The starting design was a helical minibinder of 73 residues, modelled against the β-strands of its target, a GrlR family regulatory protein from Alcaligenaceae. All structures here were computed, and every effect on binding is a prediction rather than a measurement.

Target sequence: MSIEALWSVTFVSTTGKQLTAGNGVIVLETGRILGGDSAFTYVGHYKYDPRADQISASLRIRKYGETDMQSVFGPMYDFELELVGKQLSHDTIRLEGHIKDRPQLQIVIAAQRQAELP

Starting binder sequence: MLLEAVVKYTNTKDEKYRDEAIRLTKEIIREYLKKGDEESRREAENAILAVAVALVKPPSEVAKMLYEEVRKQ

This is the structural model for those sequences.
Amino acid sequence: MSIEALWSVTFVSTTGKQLTAGNGVIVLETGRILGGDSAFTYVGHYKYDPRADQISASLRIRKYGETDMQSVFGPMYDFELELVGKQLSHDTIRLEGHIKDRPQLQIVIAAQRQAELP
Amino acid sequence: MLLEAVVKYTNTKDEKYRDEAIRLTKEIIREYLKKGDEESRREAENAILAVAVALVKPPSEVAKMLYEEVRKQ
């Protein structure tokens, strides 16, 4: 299954008592992740390990907007995620992980293929 | 709690947590349909996004299903 595409992402923070969720878009191409939402940019890298059938990724999330919007982790505006997961079908990916060096700050991500790369 | 049900379903795939997450989200949607304010709208949107993550489905499909179910009750 080719992972390279434009994907929509939906994510939820699994920490704390309040439910926080969000969505955005990413492009996966050549081991690179590029994307964002209305308030944050997402920039990083992914690898696929065929022995484990596992995707691993590291992703820098940085606020670029001047809005009052917070991340799904609250008033954190520049942080790195460490993620692992799998492509579940041609059109779906599931990832989970945490903020780098803060394993209690957890997130789950679902992605849906939206378009092939041009 | 909705978040707890979502996490438990994601970790176990036990359908009772999926059913609980759906039930709680419908309650949040009903509250939004009563109040109609921005806060309740955001809470319903967040709940739908969380269920969509748990089910690994497009949020638009989940929203359509849940609003239809709430309105038919």

In the binder's first helix, L2 lay on target L19, L3 and V7 touched target T14, and the backbone of T10 hydrogen-bonded to target R94. Binder K13 sat near that same arginine, positive beside positive. In the third helix, N46 and A50 rested on target L19, L49 on target T10, A21 and G22, and V53 on target T10, F11, V12 and V108. Further along, binder V56 met target L88 and T92, P58 met target Q112, and P59 met target T10. Every mutation below was made in the binder.

Step 1 combined L3F and T10A, and predicted affinity was higher. Where the leucine had reached only target T14, the phenylalanine spread across V12, S13, T14 and Q106, plausibly because a flat ring covers a strand surface well. A10 only grazed the target, and the backbone hydrogen bond to R94 was gone. The two mutations could not be credited separately, and both were carried forward.

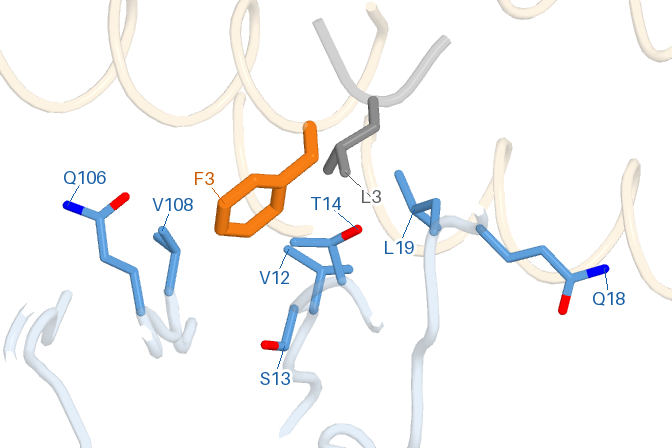
L3F beside target V12, S13, T14 and Q106, with the old side chain in gray, the new one in orange and target residues in blue. In every panel, a dashed line is a polar contact in that particular model; the text follows the consensus of the predictions, so the two can differ.

Step 2 paired F3M with K57R, for a large predicted loss against the best design so far. No reliable bound arrangement emerged, so there were no new contacts to read. F3 had covered a broad patch, whereas K57 had only brushed target Q112, making removal of the ring the likelier, though unproven, cause.

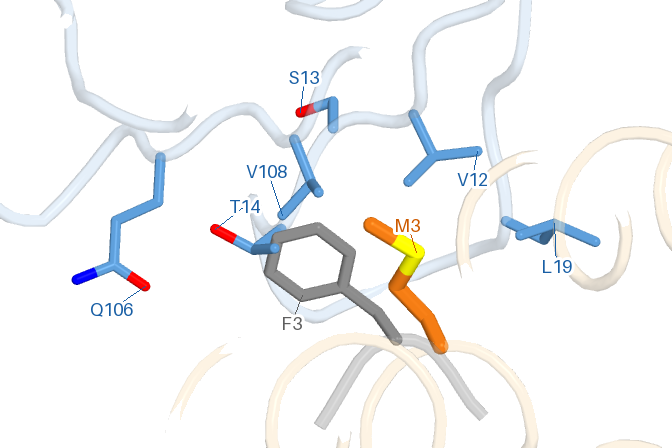
F3M near target V12, S13, T14 and Q106.

In step 3, P58I alone had a strongly negative predicted effect. The loop proline had rested against target Q112, but isoleucine made no lasting contact. Proline restricts the backbone, so it may have helped shape this loop in a way that another nonpolar residue could not.

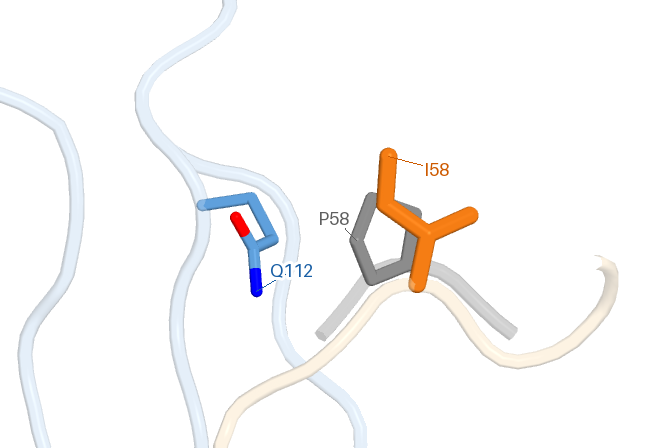
P58I with target Q112.

Step 4 tried F3Y, and predicted affinity was lower. Tyrosine still covered target V12, S13 and T14 but no longer engaged Q106, and binder V53 lost touch with target I109. The only chemical difference was a hydroxyl, which suggests that the site had little room or no good partner for a polar tip on the ring.

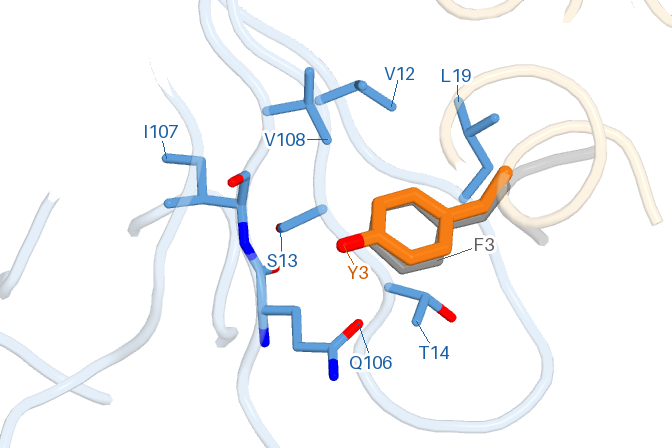
F3Y among target V12, S13, T14 and Q106.

With M1T and A50Y, the design from step 5 was expected to be a much weaker binder. Neither residue at position 1 held a contact. A50 had sat on target L19, while the tyrosine reached V12, T20 and A21 instead. Meanwhile binder F3, N46 and V53 lost their contacts with target Q106, A21 and I109, respectively. The bulky ring may have propped the helix away from the strands, although it was never tested alone.

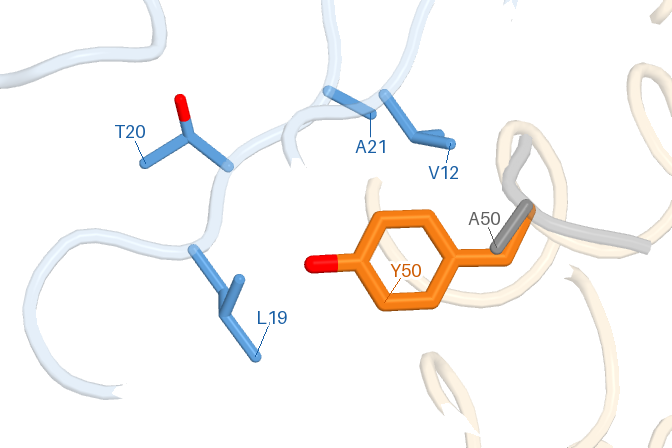
A50Y with target V12, L19, T20 and A21.

Step 6 introduced A10L and L49I, giving a predicted loss. L10 pressed against target R94, E96 and V108, which alanine had only skimmed. I49 kept target A21 but gave up target T10. Binder N46 and A54 gained hydrogen bonds, yet A50 came off target L19 and V53 off target F11. Filling space at one position may have unsettled the fit nearby, but either mutation could have been responsible.

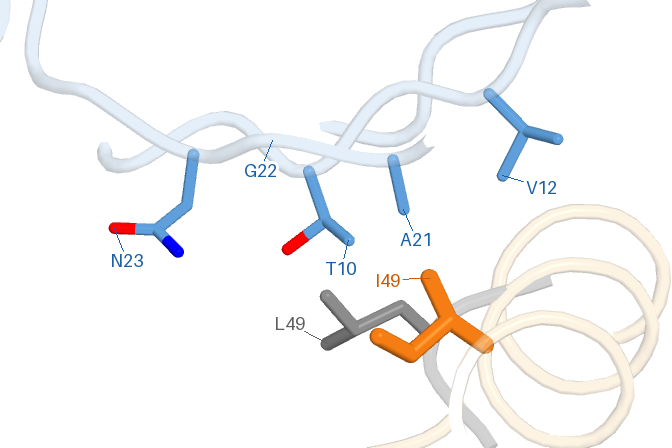
L49I near target T10, A21, G22 and N23.

For F3T with K13H, in step 7, predicted affinity was far lower. The small threonine touched only target L19, abandoning the patch that the ring had covered. Histidine, usually neutral, made little contact with target R94 and should have eased the repulsion there. Any such relief was probably outweighed by the missing phenylalanine.

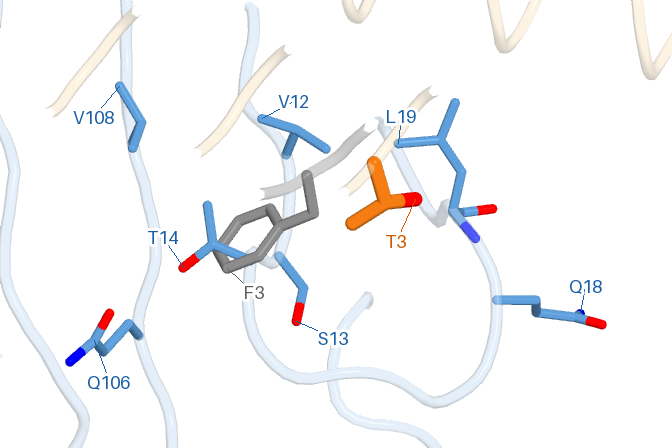
F3T with target V12, S13, T14, L19 and Q106.

Step 8 brought A10I and V56G together, and the predicted effect was strongly negative. V56 had nestled against target L88, T92 and A110, whereas glycine, lacking a side chain, scarcely reached the surface. I10 engaged target R94, E96 and V108, and binder A50 again left target L19, while V53 lost F11 and V12. That echo of step 6 hinted that bulk at position 10 displaced the third helix, with the lost valine perhaps adding to the cost.

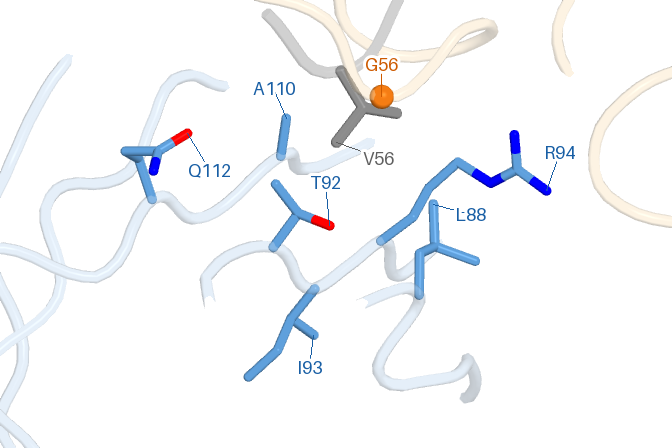
V56G near target L88, T92, R94 and A110.

The pair V7I and V56R in step 9 produced a large predicted loss. The binder could not be placed on the target with confidence. V7 had only been on the fringe of target V108, while V56 had occupied a mostly nonpolar spot. A long, charged arginine seemed ill suited to that spot, though the isoleucine could not be cleared of blame.

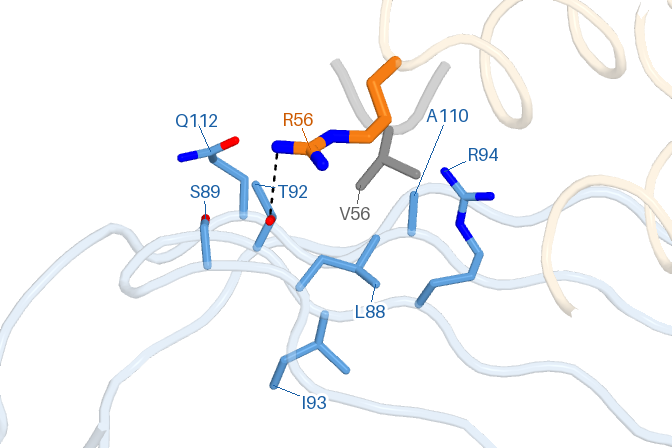
V56R with target L88, T92, R94 and A110.

Step 10 changed the binder's N-terminus with M1F and L2A, and the result was expected to be a far weaker binder. F1 merely brushed target K17, where methionine had made no stable contact. Shortening L2 to alanine removed its contact with target L19. The likely reading was that a ring at the loose end of the chain could not replace leucine lying on leucine.

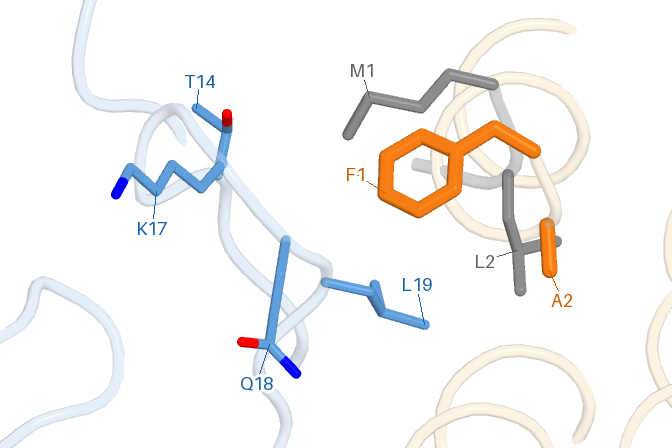
M1F and L2A near target T14, K17, Q18 and L19.

In step 11, K13W and V53K left predicted affinity much lower. No trustworthy complex was obtained. Tryptophan removed the positive charge beside target R94, but lysine replaced a valine seated among target T10, F11, V12, V108 and I109. Burying a charge in such a nonpolar patch is usually costly, which made V53K the stronger suspect.

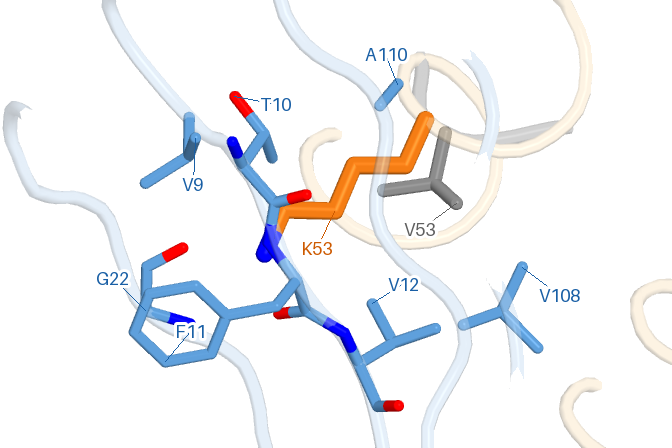
V53K, with the variant laid onto the earlier design's pose, near target T10, F11, V12 and V108.

Step 12 tested P58G by itself, for a large predicted loss. Glycine kept only a faint touch on target Q112. Since the bulky isoleucine and the tiny glycine had both fared poorly, size seemed less relevant here than proline's ring and its constraint on the backbone.

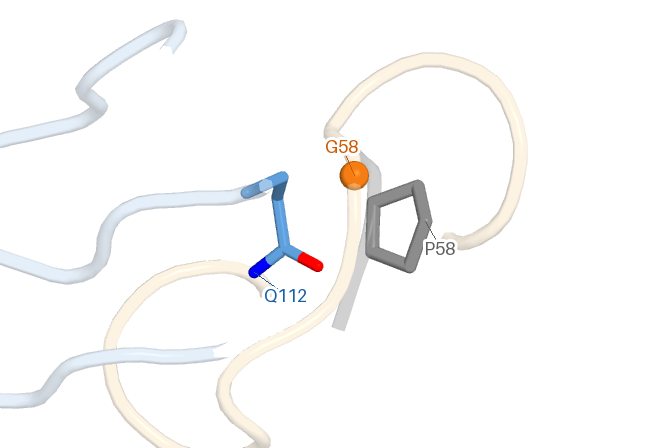
P58G with target Q112.

Step 13 made the single mutation L49K, and the predicted effect was positive. Lysine preserved the leucine's contacts with target T10 and A21 and added a hydrogen bond to target N23. Its hydrocarbon stem could apparently do the leucine's job while its amino group reached a polar partner. This became the best design so far, now carrying L3F, T10A and L49K.

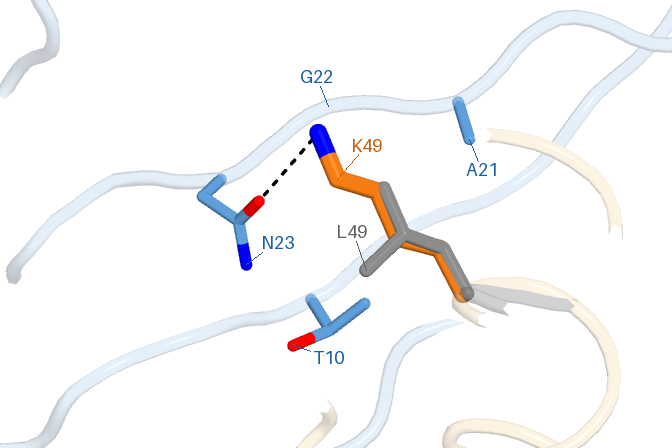
L49K with target T10, A21, G22 and N23.

After A54E in step 14, predicted affinity was far lower. Alanine had lain just within reach of target R94, so a salt bridge might have seemed possible, but the glutamate formed no persistent contact. Binder F3 also slid off target V12, S13 and Q106 and picked up K17. The longer, charged side chain seems to have shifted the whole binder.

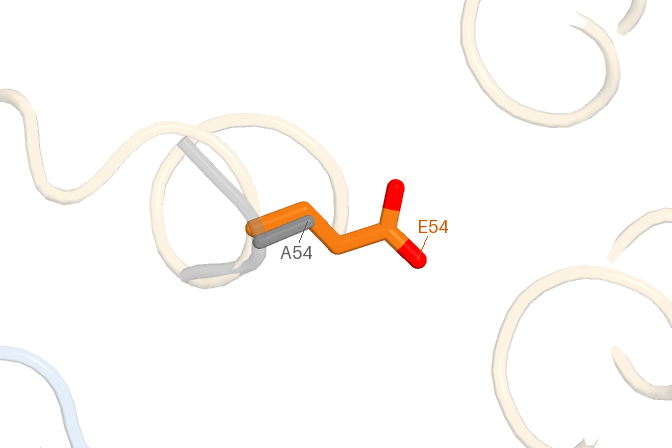
A54E, with no target residue close enough to be drawn.

Step 15 combined V7L and T25A, giving a predicted gain. Valine had only grazed target Q106 and V108, whereas the longer leucine settled onto V108. Binder F3 extended to target L19 and V108, and N46 added contact with L19. Position 25, in the second helix, stayed clear of the target before and after. The contacts pointed to V7L, though alanine could have helped by stabilizing its helix. Both mutations joined the best design so far.

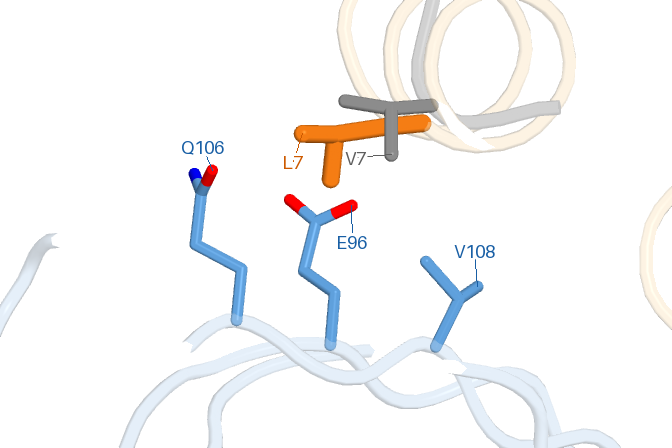
V7L with target E96, Q106 and V108.

A47M, in step 16, had a strongly negative predicted effect. Alanine had been at the margin of target L19, and methionine found no regular partner. Binder F3 and N46 both lost L19, including the hydrogen bond that N46 had by then formed to its backbone. A residue with almost no contact of its own may thus have mattered by leaving room for its neighbors.

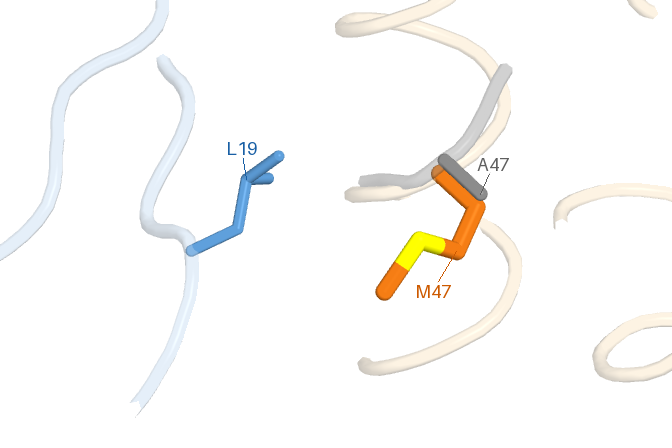
A47M with target L19.

The design from step 17, with N46K and P58H, was expected to be a weaker binder. Like asparagine, K46 touched target L19 and A21 and hydrogen-bonded to the L19 backbone. H58 still lay against target Q112, and binder M1 gained contact with target T14 and K17. The contacts did not explain the loss, although it agreed with the earlier replacements of P58.

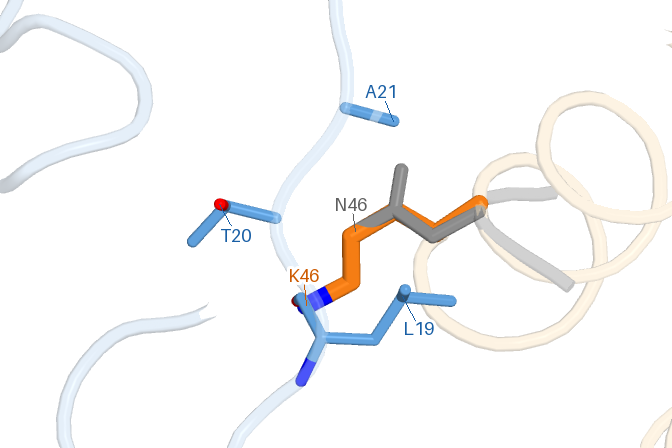
N46K with target L19, T20 and A21.

Step 18 joined F3M to A54Y, and predicted affinity was much lower. Methionine retained only target T14 and L19 from the ring's wide footprint. Y54 leaned on target R94, but the backbone hydrogen bond that A54 had been making to it disappeared. Binder L2 also lost target L19, and V6 and L7 lost V108. The first helix appeared to have loosened, which either mutation might have caused.

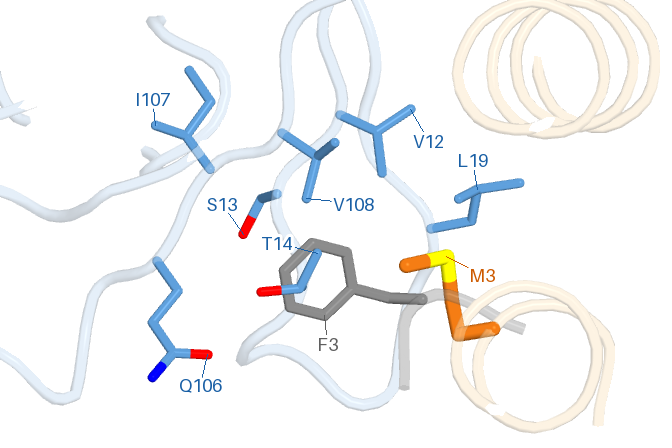
F3M among target V12, S13, T14, L19, Q106 and V108.

In step 19, K13R with A50K gave a large predicted loss. The modelling produced no dependable placement of the binder. Arginine kept a positive charge at the position beside target R94, while lysine put length and charge where alanine had fitted against target L19. Together with step 5, this suggested that position 50 needed to stay small, though neither step isolated it.

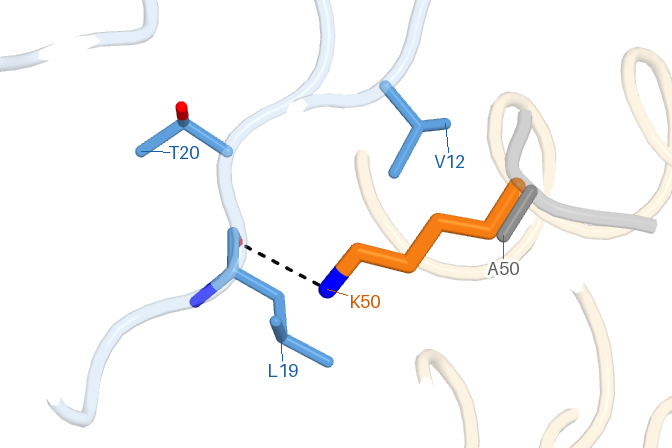
A50K with target V12, L19 and T20.

The best design overall was the one from step 15, carrying L3F, V7L, T10A, T25A and L49K. Its predicted affinity was far higher than that of the starting design, and its interface was modelled with confidence.

Final binder sequence: MLFEAVLKYANTKDEKYRDEAIRLAKEIIREYLKKGDEESRREAENAIKAVAVALVKPPSEVAKMLYEEVRKQ

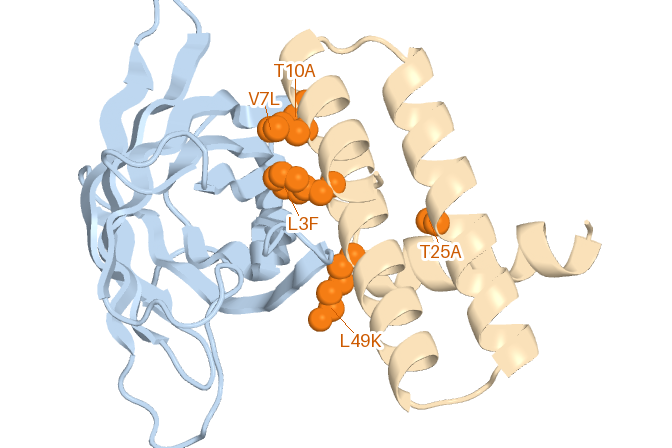
The whole final complex, with the target in pale blue, the binder in pale orange and the side chains that differ from the start as orange spheres.

On this target, the predictions favor a close, largely nonpolar fit across the strands around V12, L19 and V108. In the binder's first helix, they favor phenylalanine at position 3, spanning target V12 to T14, L19, Q106 and V108, where even tyrosine did less well. Leucine at 2 on target L19, with valine at 6 and leucine at 7 on target V108, completes that face. In the third helix, valine at 53 covers the central patch, and asparagine at 46 bonds to the backbone of target L19. Lysine is preferred at 49, where it can lie along the surface and reach target N23. In the following loop, the predictions favor valine at 56 against target L88 and T92, and proline at 58 against target Q112.

They argue against enlarging the binder's alanines at 47 and 54 or replacing proline 58, each of which was unfavorable on its own. Less certainly, because the mutations came in pairs, they disfavor bulk at 10 and 50, charge at 50, 53 and 56, and trimming the side chains at 2, 3 or 56. Binder K13 remained beside target R94, and whether removing that like-charge pairing would raise predicted affinity was left open, since K13 was never changed alone.